# Tuning a minibinder against 3-dehydroquinate dehydratase

The target was 3-dehydroquinate dehydratase from Propionimicrobium, an enzyme of the shikimate pathway. Its binding site combined strands bearing both nonpolar and charged side chains with surrounding loops and parts of helices.

Target sequence: MNSTRIGNLSLAPGQRPKIIVPIACASPEEAVDAARAIGASSADMAELRVDVLSETDLPALLDEIRNALAGKPLLFTFRTAAEGGSEVTPERYLSLIQTAAGHDGVDAIDIELASPVFDEAMKIAGSKPVVASFHDFSATPSNKEMEAKLRKMKEAGAQIAKIAVTANSPVDVARLLEVTARCAKDFCVLTIAMGKDGAVSRICGQAFGSVATFATIRDSSAPGQLSLEDTQAGLDQFDL

Starting sequence of the 66-residue binder: MTFAEILQSLMNDEDFAAIQQKLMETGDIDGSLEAVKRLHREKFGTEMSDEDAFKMRAHFVRMFPA

The predicted pose of the binder on its target:
């Protein structure tokens, strides 16, 4: 069986991809406001980017975000500096995972495959669904490497195996989509080709088996965003 | 200037548009942040505060999610 659940969502290859909207705010107060906007929107779930959040009482903030999301699930993510986020010691990374694992406001936890403490983090996550992840901000690795990473994530017990890679040409996007289709026969994957050439990968997932995608709520001060509305419209074209 | 005012001013700037386009093409948040700090100095005559730089990073993450 290659379906999974996160909170009240069922995810499976061939279904309409779920739209994840990140909460990426330095201010805890702004993060709650963003959660409220997501809860009122057409998004399927939120992601809290803890790596860009100022120091705060995280359990208390997670309670507030849970209430603001109005039943939509939350993915808890600390993106590390090696993969485009913030510096963190292995010990603090595990402590954050422990907090997430024990909190009712967290429906899934992102754990980086390349983390030096990946195996321990997976154990600490316990029964919480895991999105195991890998990011390459330079290139699209070989198909063999991408498939091996996705399969390692699944073998480690992840509910969703995620890669986000950088496409430097349309051929790179085609390579990612081939790997997506191949792995989606066996387990839940989430694949993104970053960069200008990769925009199609954010909307075509239903055809290739990716179970989710990312978008943002449109902000009038930031034209050119990957908006929720545009992503919905793109997904509609593939929901045949 | 508040961060919101800074961002609104930068969104009208051709050099900022180029920085965001390069970020979209490369995913290089750290390099893009350094470029925007340089633009801030050129455009406003002051260094971007650490607080505003932190907020700019969150903006880039929000704008180009993965």
């Amino acid at each position: 069986m290659n379906s999974t659940r996160i909170g009240n969502l069922s995810l499976a290859p061939g279904q309409r991809p779920k739209i994840i909207v990140p909460i990426a705010c330095a201010s805890p107060e702004e993060a709650v406001d963003a959660a409220r906007a997501i809860g009122a929107s057409s998004a399927d779930m939120a992601e809290l980017r803890v790596d860009v959040l100022s120091e705060t009482d995280l359990p208390a903030l997670l309670d507030e975000i849970r209430n603001a999301l109005a039943g939509k699930p939350l993915l808890f993510t600390f993106r590390t500096a090696a993969e485009g986020g913030s510096e963190v010691t292995p010990e603090r990374y595990l402590s954050l995972i422990q907090t997430a694992a024990g909190h009712d406001g967290v429906d899934a936890i992102d754990i980086e495959l390349a983390s030096p403490v990946f195996d321990e983090a997976m154990k600490i996550a316990g029964s919480k669904p895991v999105v195991a992840s890998f990011h390459d901000f330079s290139a699209t690795p070989s198909n063999k490497e991408m498939e091996a990473k996705l399969r390692k994530m699944k073998e480690a017990g992840a509910q969703i195996a995620k890669i986000a890679v950088t496409a430097n040409s349309p051929v790179d996007v085609a390579r990612l989509l081939e790997v997506t289709a191949r792995c989606a026969k066996d387990f839940c994957v989430l694949t993104i080709a970053m960069g200008k050439d990769g925009a199609v990968s954010r909307i075509c997932g239903q055809a290739f088996g990716s179970v989710a995608t990312f978008a943002t709520i449109r902000d009038s001060s930031a034209p050119g965003q990957l908006s929720l509305e545009d992503t919905q419209a793109g997904l509609d074209q593939f929901d045949l | 200037m508040t961060f919101a005012e800074i961002l609104q001013s930068l969104m009208n700037d051709e050099d900022f548009a180029a920085i965001q386009q390069k970020l979209m093409e490369t995913g290089d948040i750290d390099g893009s942040l350094e470029a925007v700090k340089r633009l801030h100095r050129e455009k406003f005559g002051t260094e971007m505060s650490d607080e505003d730089a932190f907020k700019m990073r969150a903006h880039f993450v929000r704008m180009f999610p993965a």

The binder engaged mainly through its fourth helix and C-terminal tail. Each candidate was made by editing the parent sequence, meaning the best binder design up to that point. All structures were computer models, and effects on binding were predicted from them rather than measured.

## 1. Positions 25 and 54

The first candidate changed glutamate 25 to asparagine and phenylalanine 54 to isoleucine. Glu25, in helix 2, had rested against target Lys196, while Phe54, in helix 4, had covered target Ala26, Val52, Leu53 and Ser54.

Predicted binding was essentially unchanged, and the parent sequence was kept. Asn25 added a backbone hydrogen bond with target Lys196, but Ile54 only grazed its patch. Gains and losses may have cancelled.

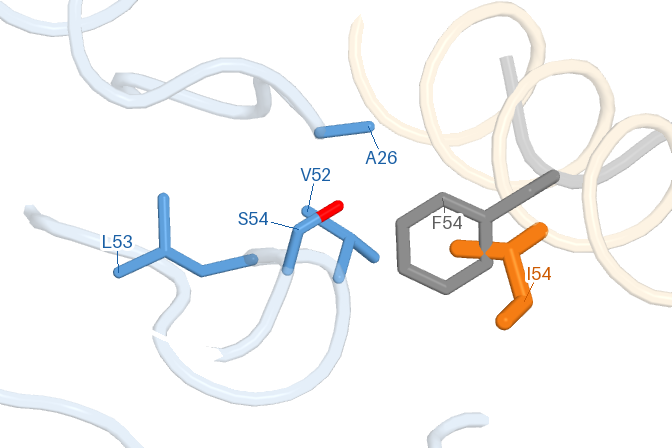
Phenylalanine 54 to isoleucine near target Ala26, Val52, Leu53 and Ser54, with the old side chain gray, the new one orange and target residues blue. In every panel, a dashed line is a polar contact in that particular model; the text follows the consensus of the predictions, so the two can differ.

## 2. Positions 24 and 58

Methionine 24 to lysine was paired with alanine 58 to phenylalanine. Met24, in helix 2, had brushed target Gly195 and Lys196, and Ala58, in helix 4, had sat against target Val52.

The calculation disfavored the pair. The binder could not be placed reliably, possibly because an aromatic ring did not fit where a methyl group had been.

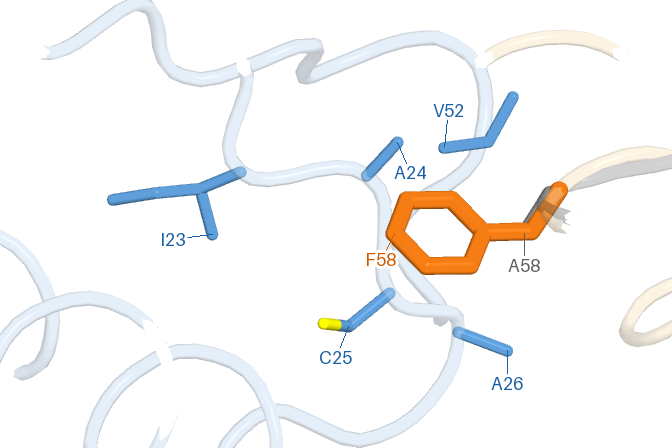
Alanine 58 to phenylalanine, overlaid on the parent pose near target Cys25, Ala26 and Val52.

## 3. Positions 54 and 55

Two neighbors in helix 4 changed: phenylalanine 54 to arginine and lysine 55 to histidine. Phe54 had covered the patch around target Val52, whereas Lys55 had scarcely reached target Ala26.

This candidate was predicted to bind far more tightly and became the parent sequence. Arg54 kept the ring's contacts and added a hydrogen bond to the backbone of target Leu53, while His55 settled against target Ala26. Arginine can pack with its stem and bond with its tip, which may have helped, but neither edit was tested alone.

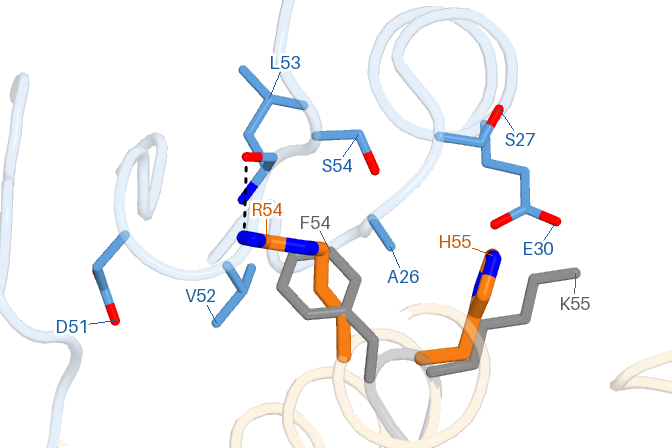
Phenylalanine 54 to arginine and lysine 55 to histidine, beside target Ala26, Val52, Leu53 and Ser54.

## 4. Position 58

A single edit, alanine 58 to glutamine, replaced a methyl group that now lay against target Cys25 and Val52.

The edit was expected to reduce affinity sharply. No dependable binding geometry emerged, suggesting that the helix lay too close to the target to admit a longer side chain.

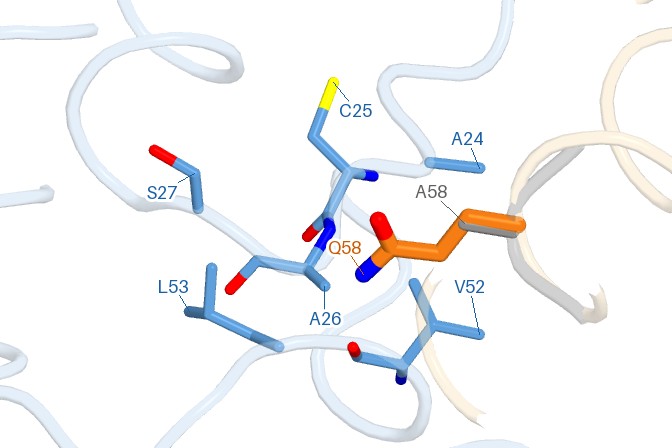
Alanine 58 to glutamine, overlaid on the parent pose near target Cys25 and Val52.

## 5. Positions 62 and 65

Next came arginine 62 to glutamine and proline 65 to glycine. Arg62, in helix 4, had hydrogen-bonded to the backbone of target Ala24. In the tail, Pro65 had contacted target Pro22 and Phe214, with its backbone bonded to target Arg202.

The candidate scored below the parent sequence. Gln62 made a backbone hydrogen bond to target Gln225 but none to target Ala24, and Gly65 kept only the bond to Arg202. Binder Arg54 also lost packing, so reduced nonpolar contact was a plausible cause.

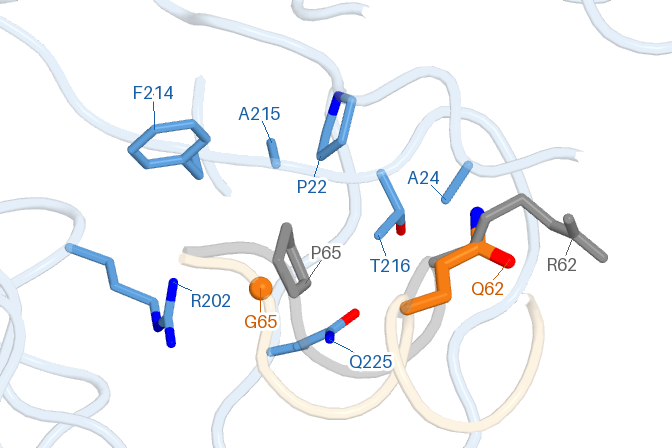
Proline 65 to glycine and arginine 62 to glutamine, with target Pro22, Ala24, Arg202 and Phe214.

## 6. Positions 54 and 58

This candidate combined arginine 54 to histidine with alanine 58 to methionine. Arg54 had lain across the patch around target Leu53 and bonded to its backbone, while Ala58 had met target Cys25 and Val52.

Together the edits were predicted to impair binding severely. The model gave no trustworthy placement. Crowding at position 58 would fit the earlier candidates, although losing the arginine may also have mattered.

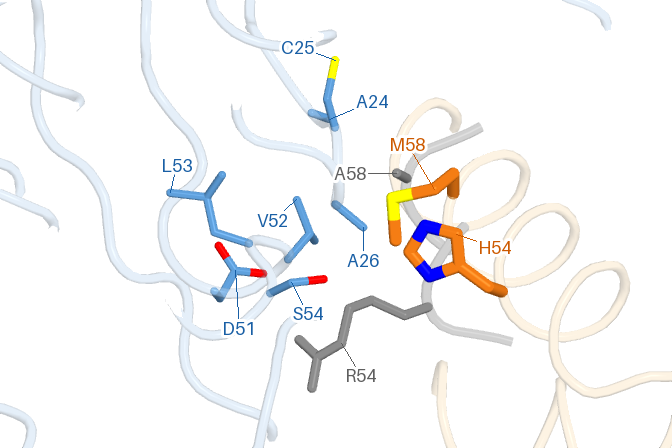
Arginine 54 to histidine and alanine 58 to methionine, near target Cys25, Val52 and Leu53.

## 7. Positions 57 and 65

Arginine 57 to lysine accompanied proline 65 to isoleucine. Arg57, in helix 4, had leaned on target Val52, and Pro65 on target Pro22 and Phe214.

The calculation favored this candidate, and both edits entered the parent sequence. Lys57 hydrogen-bonded to target Ser86 and the backbone of target Gly85. Ile65 kept proline's contacts and extended to target Thr216 and Gln225, although binder Arg54 lost some packing. The branched side chain probably filled the site more fully, but the lysine's bonds could also explain the gain.

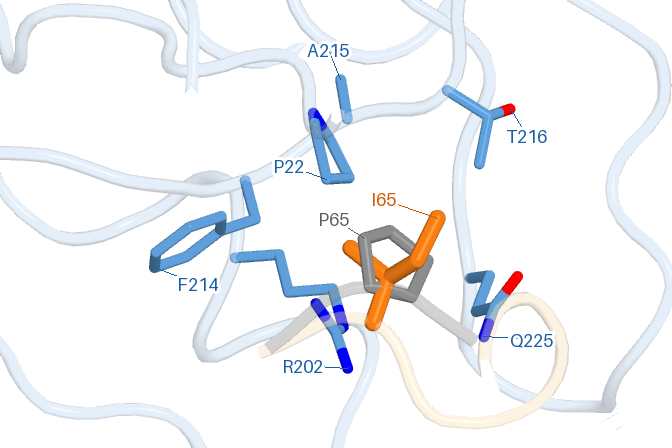
Proline 65 to isoleucine, among target Pro22, Phe214, Thr216 and Gln225.

## 8. Positions 61 and 63

Late in helix 4, the edits were valine 61 to arginine and methionine 63 to isoleucine. Val61 had touched target Val52, and the backbone of Met63 had bonded to target Gln225.

Much weaker binding was predicted, and the binder's position was uncertain. A long, charged side chain may have been unsuited to valine's compact nonpolar contact, particularly with target Arg49 nearby.

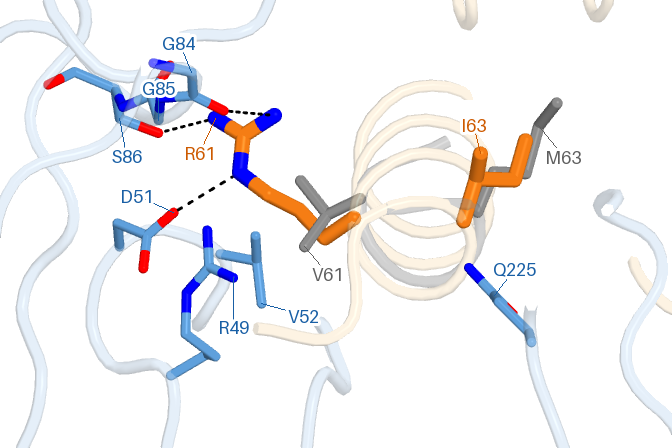
Valine 61 to arginine and methionine 63 to isoleucine, with target Arg49, Val52 and Gln225.

## 9. Positions 61 and 66

Valine 61 to glutamine was tried with alanine 66 to isoleucine. Val61 had adjoined target Val52. The terminal Ala66 had nestled against target Ile192 and Met194, its backbone bonded to target Lys162.

The pair scored far below the parent sequence and yielded no reliable complex. Either added length and polarity at position 61 or added bulk at the terminus could have been responsible.

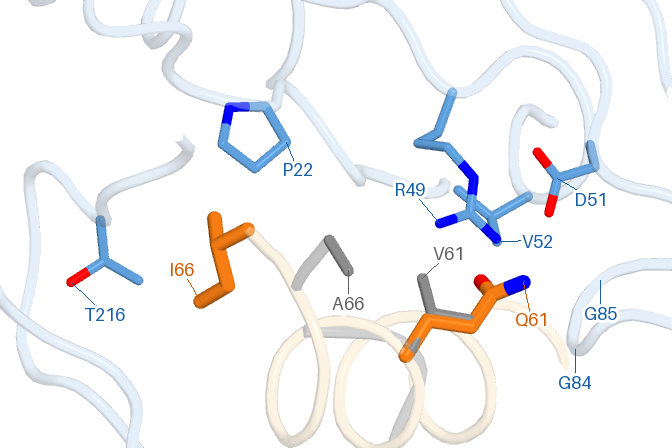
Alanine 66 to isoleucine and valine 61 to glutamine, overlaid on the parent pose with target Pro22, Arg49 and Val52.

## 10. Position 57

The edit of lysine 57 to asparagine altered the side chain that had hydrogen-bonded to target Gly85 and Ser86.

It was expected to reduce affinity. Asn57 only skimmed target Val52 and Ser86, and was probably too short to bond with the loop. A new hydrogen bond from binder Arg54 to target Ser54 apparently did not compensate.

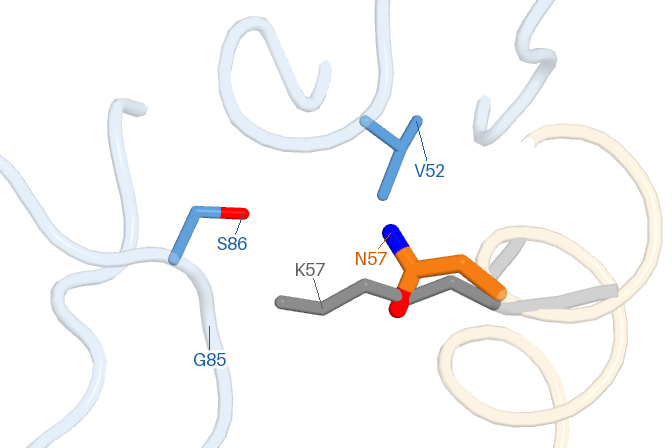
Lysine 57 to asparagine, beside target Val52, Gly85 and Ser86.

## 11. Position 65

Changing isoleucine 65 to lysine replaced a side chain in contact with target Pro22, Phe214, Thr216 and Gln225.

The calculation strongly disfavored the edit. Lys65 lay along target Ala215 and Thr216 and bonded to the backbone of target Leu226, but left Pro22 and Phe214. Binder Arg62 and Met63 also lost their backbone bonds to target Gln225. New polar contacts seemed a poor exchange for isoleucine's nonpolar fit.

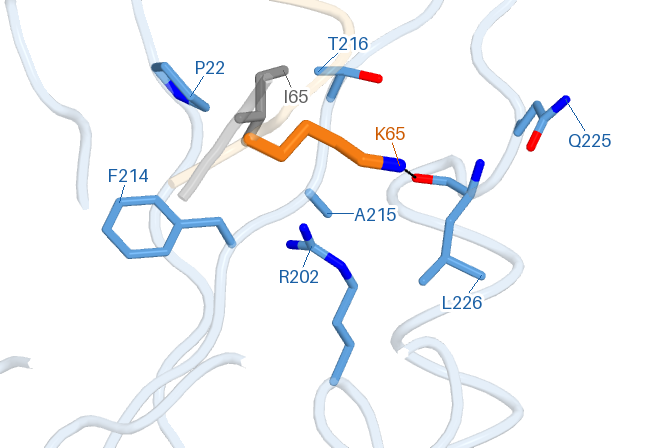
Isoleucine 65 to lysine, with target Pro22, Phe214, Thr216 and Leu226.

## 12. Position 58

This candidate changed alanine 58 to leucine, at the contact with target Cys25 and Val52.

It was predicted to bind much more weakly. Leu58 reached target Ala24 as well, yet binder Arg54, His55 and Ile65 lost contact with target Ser54, Ala26 and Phe214, respectively. Binder Arg62 also came near the like-charged target Arg218. Even nonpolar bulk appeared to unseat the helix.

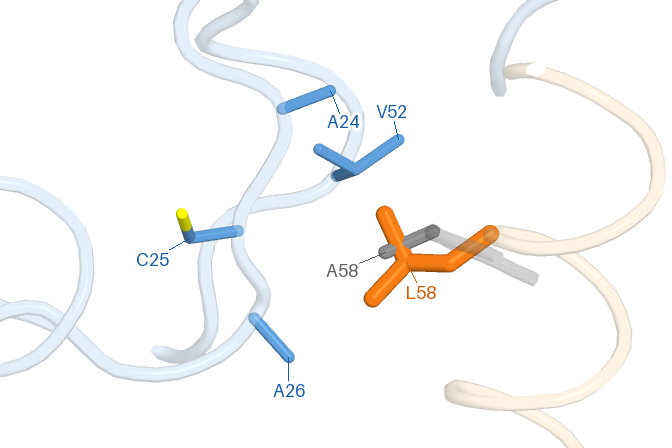
Alanine 58 to leucine, against target Ala24, Cys25, Ala26 and Val52.

## 13. Position 65

Isoleucine 65 to glutamate placed an acidic group where the tail had met target Pro22, Phe214, Thr216 and Gln225.

A large loss of affinity was expected. Glu65 formed a salt bridge with target Arg218 and kept its backbone bond to target Arg202, but of its packing partners only Pro22 remained. As with lysine, a charged group apparently could not replace the lost packing.

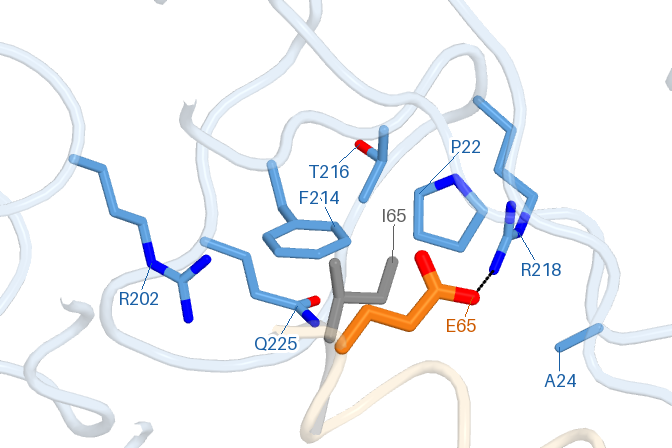
Isoleucine 65 to glutamate, near target Pro22, Phe214 and Arg218.

## 14. Positions 54 and 64

Arginine 54 to glutamate was combined with phenylalanine 64 to asparagine. Arg54 had rested on target Ser54, and Phe64, in the tail, on target Phe137.

These edits were predicted to impair binding. Glu54 hydrogen-bonded to target Ser54, and Asn64 still met Phe137. The cost may have arisen elsewhere, since binder Lys57 lost its bond to target Gly85 and binder Ala66 parted from target Ile192.

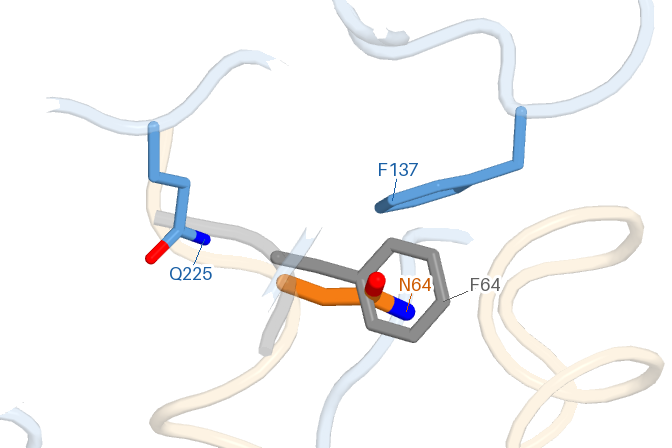
Phenylalanine 64 to asparagine, beside target Phe137 and Gln225.

## 15. Position 24

In helix 2, methionine 24 to threonine shortened a side chain that by then lay against target Ala222.

The edit was expected to enhance affinity and was carried into the parent sequence. Thr24 contacted target Pro223, and the backbones of binder Phe64 and Ile65 bonded to target Gln225 in place of binder Met63. The smaller residue may have let the tail settle better against this loop.

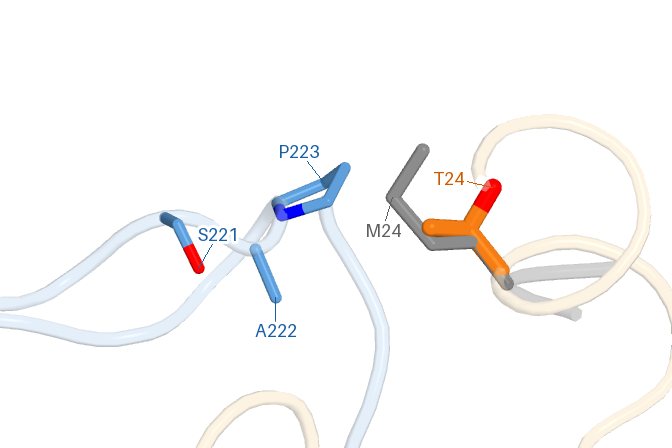
Methionine 24 to threonine, next to target Ser221, Ala222 and Pro223.

## 16. Positions 26 and 62

Here the edits were threonine 26 to lysine and arginine 62 to glutamate. Thr26, in helix 2, had made glancing contact with target Phe137. Arg62 had lain against target Ala24 and bonded to its backbone, while its own backbone bonded to target Gln225.

The candidate scored far below the parent sequence. Lys26 remained peripheral. Glu62 gained a salt bridge with target Arg218 but gave up arginine's contacts, and the tail lost its backbone bonds to Gln225. Those losses probably outweighed the new charge pair.

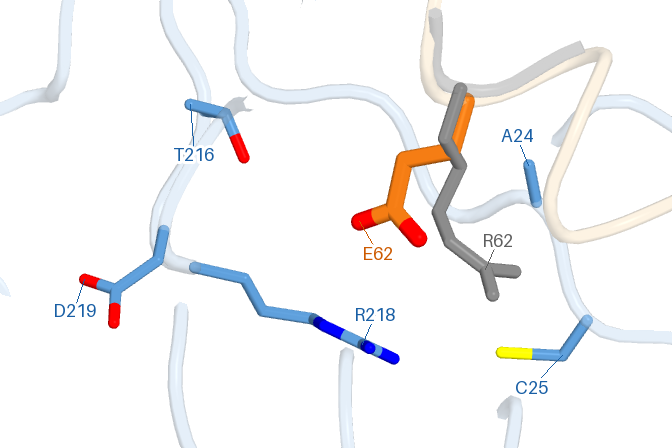
Arginine 62 to glutamate, with target Ala24 and Arg218.

## 17. Positions 55 and 57

Histidine 55 to serine was paired with lysine 57 to asparagine. His55 had pressed against target Ala26, and Lys57 had bonded to the backbone of target Gly85.

The pair was heavily disfavored by the calculation. Ser55 hardly reached Ala26, and Asn57 merely brushed target Val52. Binder Thr24 also left target Pro223, and the tail's backbone bonds to target Gln225 disappeared. Shortening both side chains may have loosened the wider interface.

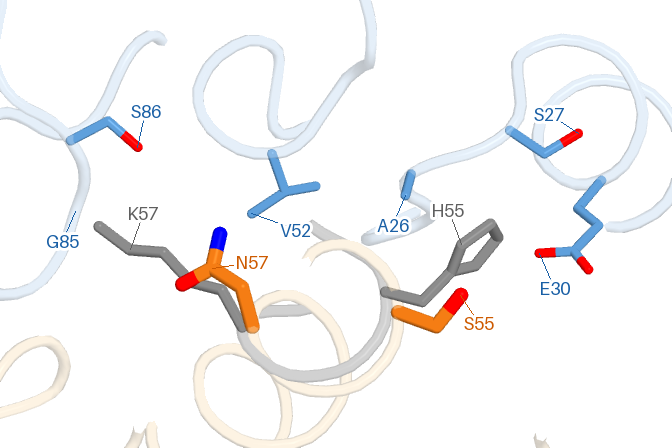
Histidine 55 to serine and lysine 57 to asparagine, near target Ala26, Val52 and Gly85.

## What the predictions favored

Candidate 15 was the best overall: MTFAEILQSLMNDEDFAAIQQKLTETGDIDGSLEAVKRLHREKFGTEMSDEDARHMKAHFVRMFIA

It carried methionine 24 to threonine, phenylalanine 54 to arginine, lysine 55 to histidine, arginine 57 to lysine and proline 65 to isoleucine. It was predicted to bind far more tightly than the starting design, with a confidently modelled interface.

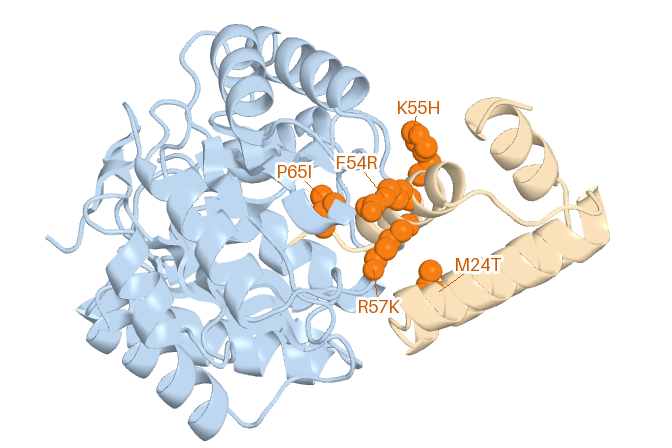
The final complex, with the target pale blue, the binder pale orange and side chains that differ from the start as orange spheres.

Helix 4 and the tail carried most of the interface. Along the helix, the predictions favored side chains long enough to hydrogen-bond to the target backbone: Arg54 to target Leu53, Lys57 to target Gly85 and Arg62 to target Ala24. Between them, they favored His55 against target Ala26, a small alanine at position 58 and a compact valine at 61. In the tail, they preferred nonpolar Ile65 against target Pro22 and Phe214, flanked by Phe64 and Ala66, with backbone bonds to target Lys162, Arg202 and Gln225. In helix 2, threonine at position 24 suited the loop around target Pro223. Only positions 24, 57, 58 and 65 were edited alone, so the other preferences were less certain.

The calculations argued against enlarging position 58, placing a charge at 65 or shortening 57 to asparagine, and more tentatively against long polar residues at 61 or replacing the arginine at 62. Salt bridges to target Arg218 brought no net predicted benefit when they came at the expense of existing packing or backbone bonds.